# Minibinder against endoribonuclease L-PSP from Bacteria

Target, endoribonuclease L-PSP: MSSIEVIHSERAPKAVGPYSQAVVSGGVLYASGQIGLDPQAGTLVADDVESQAVQVTKNLSAVLAEAGASLTDILKVNIFLTDMGDFPKVNGIYAQWLGDHRPARATVAVAALPLGAKVEMDLVAKAG

Starting binder, the first parent sequence: RRYIVSAVGDYDEDDIDAAAEEAFEDFADIEDTEEQSRAARARVRERMEEAGQDIEMLLVVVLR

A model of the two together, with the target as the first chain:
């Protein structure tokens, strides 16, 4: 029976509620959604979506690294936007982040994100 | 125009900062920020490779 390993990186924003940054079970990592929070301050890095998306990728990368996973281990990414008009900007940053890697993906617009964020991403990755 | 440079790897921050500054000066006349970002990223990657620096992930993003 598979156990559940909890992942915590000091280089990503602390989990300040009833969730983990990620968990691993059965060789799969499940990352909580990240918004553009500065890992130390715990506040949005800036008001623009580009700065927030860059920080989201840094936060997710830190969580992956803590679990010993690389970007090429990512299986699926969900992207949540408060304005679909931001998709070209976010997609450009996403492409730079993943290079040639092409995981599964969904992108949707939502009514709101925590703390007034403009972008959030979560992911599933191979682990171990 | 402002920019963000973010990277993962084993590299010298002074080298990546210098490469980014060069790239943004050389491509300053590109009006489209996404096009400028792509050009700048390619130049930064080229310079870091020439310097033997190990870059696993690189973001170069031009802001208005």

Nothing here was measured in a lab: the structures are computed, and each effect was called from how a structure prediction model scored the interface.

## The C-terminal tail

The first mutant carried one change, R64D, at the last residue of the binder. Arg64 sits in the loop after strand 2 and had no lasting contact with the target. The change swapped a positive charge for a negative one. By the model, the mutant was about as likely to bind as the parent sequence, which was kept. Asp64 made no steady contact either, and the only difference nearby was that the binder's Leu59 now also rested against the target's Ile93. A side chain that meets nothing in the target probably has little to change there.

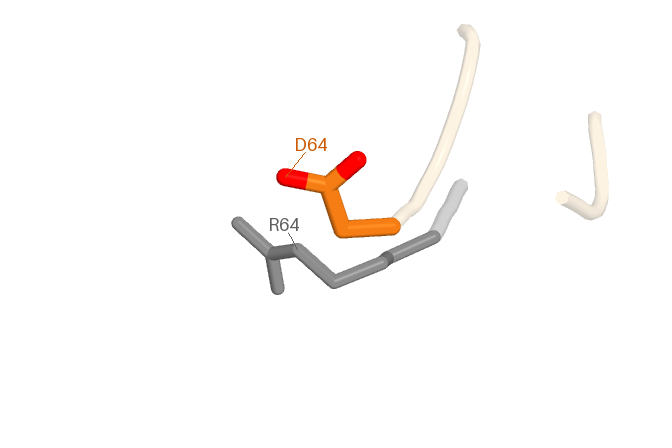
R64D at the binder's tail, with the old side chain in gray and the new one in orange; target residues would be blue, but none is close enough to be drawn. Throughout, dashed lines are the polar contacts of just the one model drawn; the text follows the consensus of the predictions, so the two can differ.

## The middle of strand 2

The next mutant combined R2H, in strand 1, with V60N, in strand 2. Arg2 only grazed the target's Asp48. Val60 was held to the target's Gln96 by a hydrogen bond from its backbone, not from its side chain. The pair was predicted to destabilize the complex, and the parent sequence stayed as it was. The model did not place this mutant with confidence, so its new contacts can't be read. Either change could be responsible. Asparagine is polar where valine was greasy, which may suit this strand poorly.

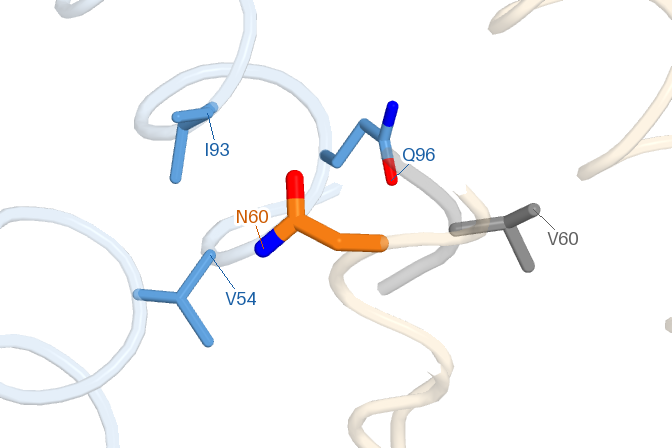
V60N, laid onto the earlier design's pose, with the target's Val54, Ile93 and Gln96.

Position 60 was then changed alone, with V60K. The parent sequence still had Val60, with its backbone hydrogen bond to Gln96. This mutant too was less likely to bind, by the model, and was not carried forward. Its placement was again uncertain, so the fate of the backbone bond is unknown. With no second change to share the blame, the loss belongs to lysine at this position. A long, charged side chain probably fits badly among neighbors such as the target's Val54 and Ile93.

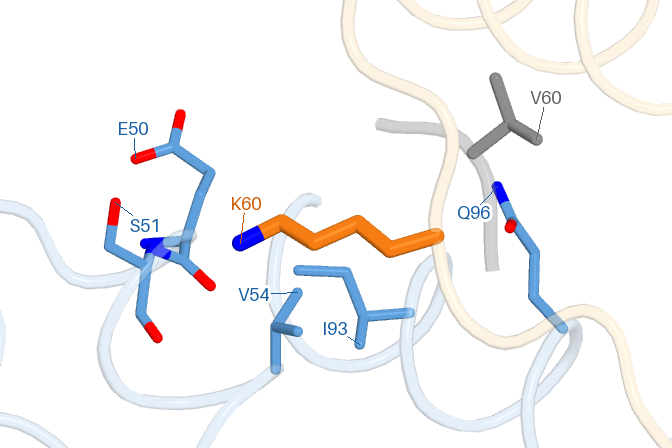
V60K, laid onto the earlier design's pose, with the target's Glu50, Ser51, Val54, Ile93 and Gln96.

## Both strands of the interface

Two changes further apart on strand 2 came next, M57F and L63K. Met57 made slight contact with the target's Trp97, while Leu63 lay against Glu50. Together they were predicted to destabilize the complex, so the parent sequence was retained. No trustworthy set of new contacts came out of the prediction. Phenylalanine is bulkier and more rigid than methionine, and lysine brings a charge in place of a greasy side chain, but this mutant alone can't say which of the two did the harm.

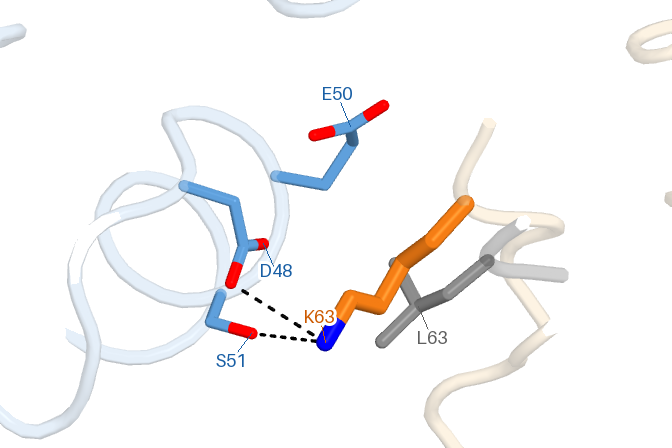
L63K, with the target's Asp48, Glu50 and Ser51.

The following mutant paired I4F in strand 1 with L59N in strand 2. Ile4 rested on the target's Ser51 and Val54. Leu59 touched Val54, Gln96 and Trp97, a broader footprint. The model called this mutant less likely to bind, and it was dropped. Its pose was too uncertain to show what Phe4 or Asn59 would touch. Asparagine is a poor replacement for leucine against Val54 and Trp97, which is a plausible reason, though the share owed to I4F remains open.

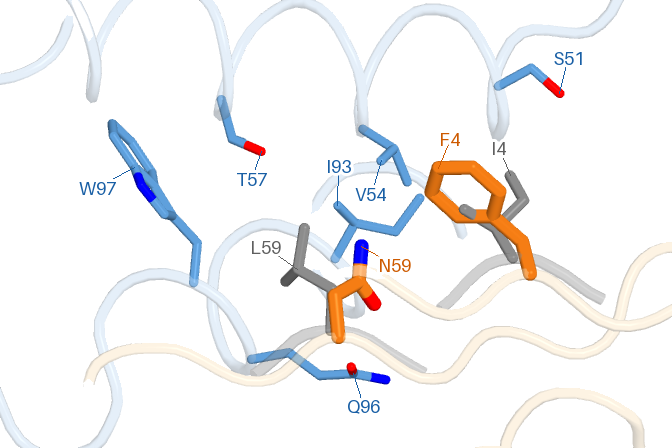
I4F and L59N, laid onto the earlier design's pose, with the target's Ser51, Val54, Thr57, Ile93, Gln96 and Trp97.

S6N and L63E were tried together next. Ser6, in strand 1, brushed the target's Val54 and Lys58, and Leu63 again lay against Glu50. This combination was also predicted to destabilize the complex, leaving the parent sequence unchanged. The new contacts could not be modelled reliably. One likely problem is charge: Glu63 would bring a negative side chain toward Glu50, which is negative itself. Since S6N was never separated from it, that remains a suspicion.

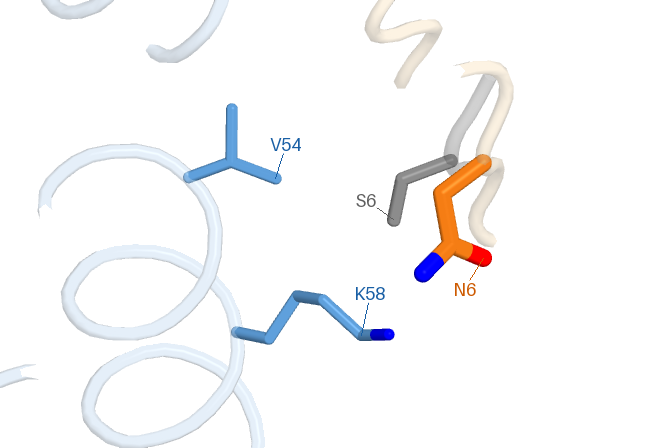
S6N, laid onto the earlier design's pose, with the target's Val54 and Lys58.

L63K then returned as a single change, in a parent sequence where Leu63 still lay against Glu50. On its own it made the binder more likely to bind, by the model, and it became part of the parent sequence. Lys63 formed a salt bridge with the target's Asp48, and the binder's Ile4 now reached Glu50 as well. Opposite charges probably explain the gain. The result also casts light on the earlier pair: with L63K favorable alone in the same background, M57F becomes the likely source of that loss.

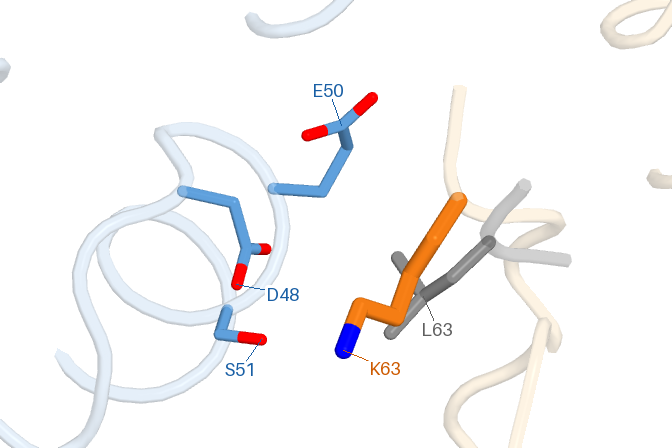
L63K as a single change, with the target's Asp48, Glu50 and Ser51.

## Helix 2

Attention moved to helix 2 with A40M. Ala40 had no steady contact with the target, and the change put a much larger, flexible side chain in its place. The mutant was predicted to stabilize the complex, and A40M was carried forward. Met40 made no steady contact with the target either, so the interface does not explain the improvement. A larger greasy side chain might help the binder hold its own shape, but that is only a guess.

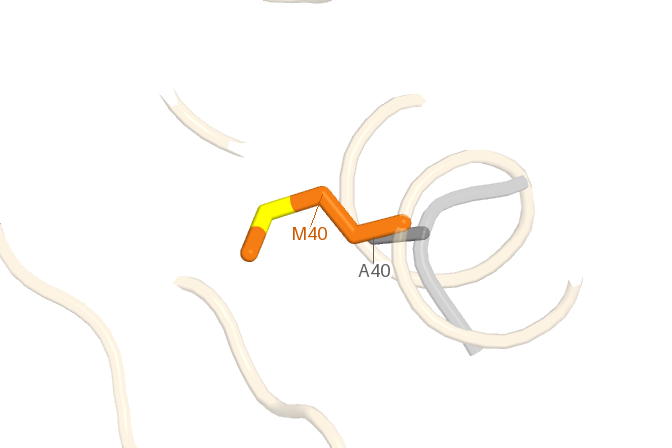
A40M in helix 2, where no target residue is close enough to be drawn.

## The greasy face of the strands

L59G tested position 59 by itself. Leu59 was in contact with the target's Val54, Gln96 and Trp97, and glycine removes its whole side chain. The model predicted a large loss, making this mutant far less likely to bind, and the parent sequence was kept. The complex was no longer placed with confidence. Here the cause is isolated: without a side chain, position 59 has nothing to fill the space beside those three residues, and glycine also tends to loosen a strand.

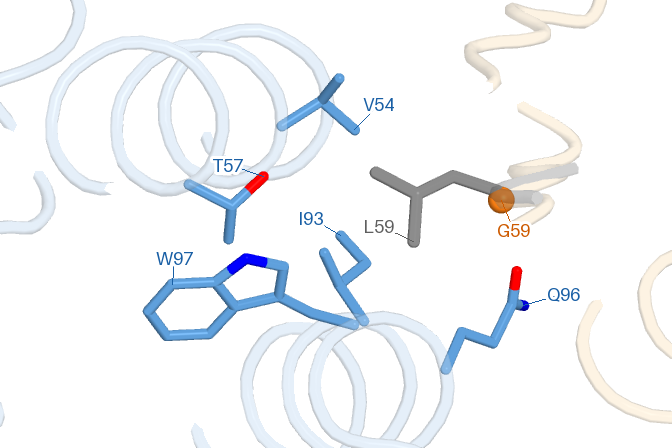
L59G, laid onto the earlier design's pose, with the target's Val54, Thr57, Ile93, Gln96 and Trp97.

One residue earlier on strand 2, L58H replaced a greasy side chain with a polar, aromatic one. Leu58 had only a marginal contact with the target's Gln96. By the model, the mutant was less likely to bind, and the change was not kept. His58 had the same marginal contact with Gln96, so the listed contacts don't account for the drop. The cause may lie within the binder itself, where leucine could be the better neighbor.

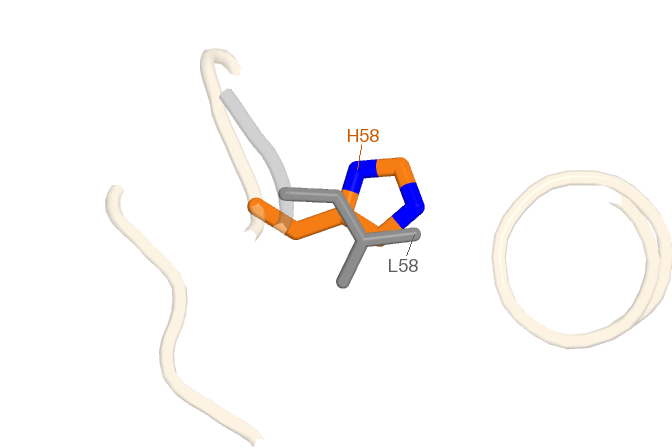
L58H in strand 2, where no target residue is close enough to be drawn.

The next mutant changed both strands at once, with I4N and L59K. In the parent sequence Ile4 now touched Glu50, Ser51 and Val54, and Leu59 still met Val54, Gln96 and Trp97. The pair was predicted to destabilize the complex severely, and neither change was carried forward. The prediction gave no dependable contacts for the new side chains. Both changes put polar or charged groups where greasy ones had been, which probably cost the binder its hold, though the two effects can't be told apart.

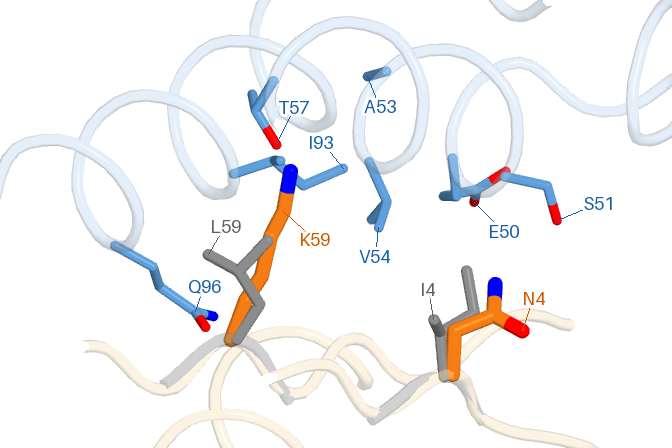
I4N and L59K, laid onto the earlier design's pose, with the target's Glu50, Ser51, Ala53, Val54, Thr57, Ile93 and Gln96.

I4F came back, this time with M57L. Ile4 was touching Glu50, Ser51 and Val54, while Met57 had a light contact with Trp97. This mutant was far less likely to bind, by the model, and the parent sequence stayed in place. Once more its contacts could not be read. All the residues involved are greasy, so polarity is not the issue. Shape may be: phenylalanine is larger and flatter than isoleucine. The contribution of M57L is unknown.

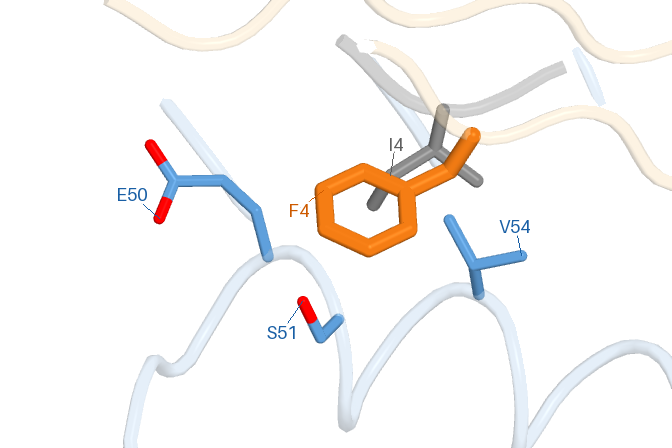
I4F, with the target's Glu50, Ser51 and Val54.

## Around Pro88 and Trp97

E34M, in helix 2, was combined with L59I, in strand 2. Glu34 had slight contact with the target's Pro88 and Lys89, and Leu59 touched Val54, Gln96 and Trp97. The pair was predicted to stabilize the complex, and both changes joined the parent sequence. Met34 now lay firmly against Pro88. Ile59 kept Gln96 and Trp97, and met Ile93 in place of Val54. Met57, itself unchanged, gained a fuller contact with Trp97. Greasy contact with Pro88 is a reasonable source of the gain, but L59I may have contributed too.

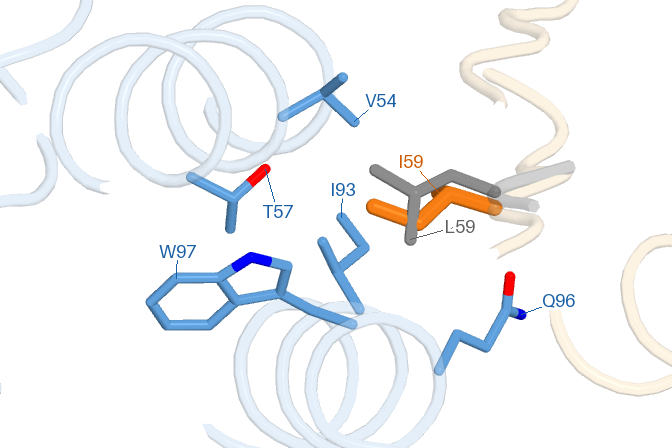
L59I, with the target's Val54, Thr57, Ile93, Gln96 and Trp97.

Position 59 changed again in I59Y, together with R64M at the tail. Ile59 was resting on Ile93, Gln96 and Trp97, and Arg64 had no steady contact. The model judged this mutant far less likely to bind, so Ile59 and Arg64 remained. Yet Tyr59 touched Val54, Lys58, Ile93 and Trp97 and formed a hydrogen bond with Thr57. The binder had shifted, however, losing Met34's contact with Pro88 and Lys63's hydrogen bond with Ser51. Tyrosine's bulk probably forced the move, though R64M was not tested alone.

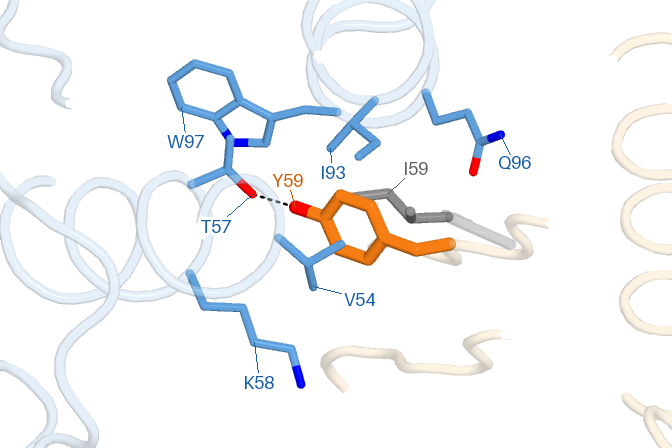
I59Y, with the target's Val54, Thr57, Lys58, Ile93, Gln96 and Trp97.

## The far end of strand 1 and the end of strand 2

V8M in strand 1 was tried with E22Q in helix 1. Neither Val8 nor Glu22 had a steady contact with the target. The mutant was predicted to stabilize the complex, and both changes were carried forward. Met8 just reached the target's Ser61 and Leu71, while Gln22 still touched nothing. Met57 also gained a contact with Leu71. The longer, greasy Met8 may favor this side of the interface, but the contacts are light and E22Q can't be ruled out as a contributor.

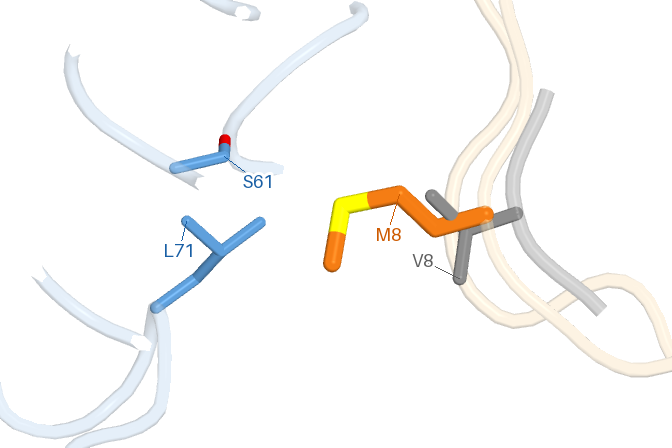
V8M, with the target's Ser61 and Leu71.

K63I and R64D were then made together. Lys63 had its salt bridge with Asp48 and a hydrogen bond with Ser51; Arg64 had no steady contact. Despite those polar bonds, the mutant was more likely to bind, by the model, and it replaced the parent sequence. Ile63 lay against Glu50, as Leu63 once had. Arg2 now formed the salt bridge with Asp48, and Arg41 gained a hydrogen bond with Gln96, while Ile4 lost its contact with Glu50. Arg2 probably compensates for the missing lysine charge. R64D alone had been neutral in the starting binder, but its part here is not isolated.

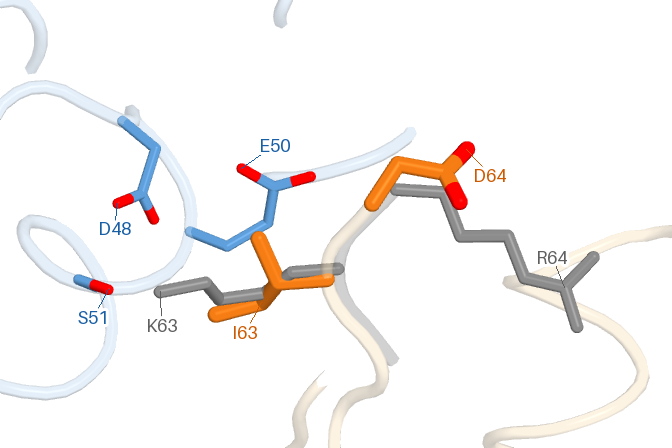
K63I and R64D, with the target's Asp48, Glu50 and Ser51.

## The complete design

That last mutant is the overall best, and it is predicted to bind far better than the starting binder. It differs by V8M, E22Q, E34M, A40M, L59I, L63I and R64D, and its interface is modelled with confidence.

Final binder: RRYIVSAMGDYDEDDIDAAAEQAFEDFADIEDTMEQSRAMRARVRERMEEAGQDIEMLIVVVID

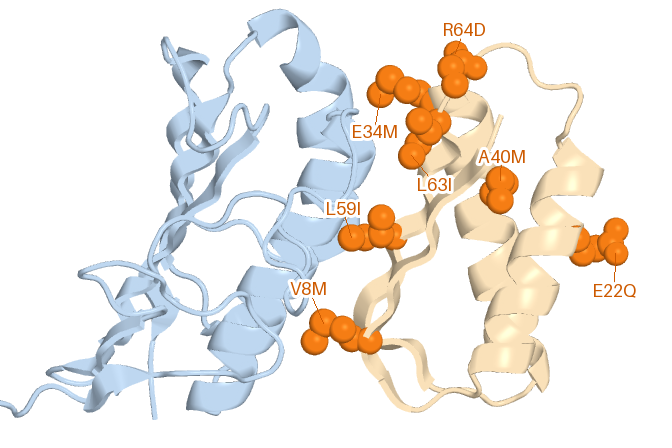
The whole complex, with the target in pale blue, the binder in pale orange and the side chains that differ from the start as orange spheres.

## What this target wants from a binder

The predictions favor a greasy core on strand 2. Position 59 carries much of it, against Ile93, Gln96 and Trp97. Leucine and isoleucine both served there; glycine alone was very costly, and mutants with asparagine, lysine or tyrosine also lost. Position 60 is best left as valine, since lysine alone was harmful and asparagine lost in a pair. Its backbone bond to Gln96 is worth preserving. Methionine suits position 57, near Leu71 and Trp97; phenylalanine looks unfavorable there, and leucine is unresolved.

In strand 1, isoleucine at position 4 suits Ser51 and Val54. Every mutant with phenylalanine or asparagine there lost, though always with a second change. In helix 2, methionine at position 34 is a promising partner for Pro88, and Arg41 can bond with Gln96.

Near Asp48 and Glu50, the predictions favor a positive charge within reach of Asp48, from Lys63 or from Arg2. Position 63 itself accepts lysine or a greasy residue, while glutamate is best avoided beside those acids. Finally, contact alone is a poor guide: A40M helped without touching the target, and I59Y failed while making several new contacts.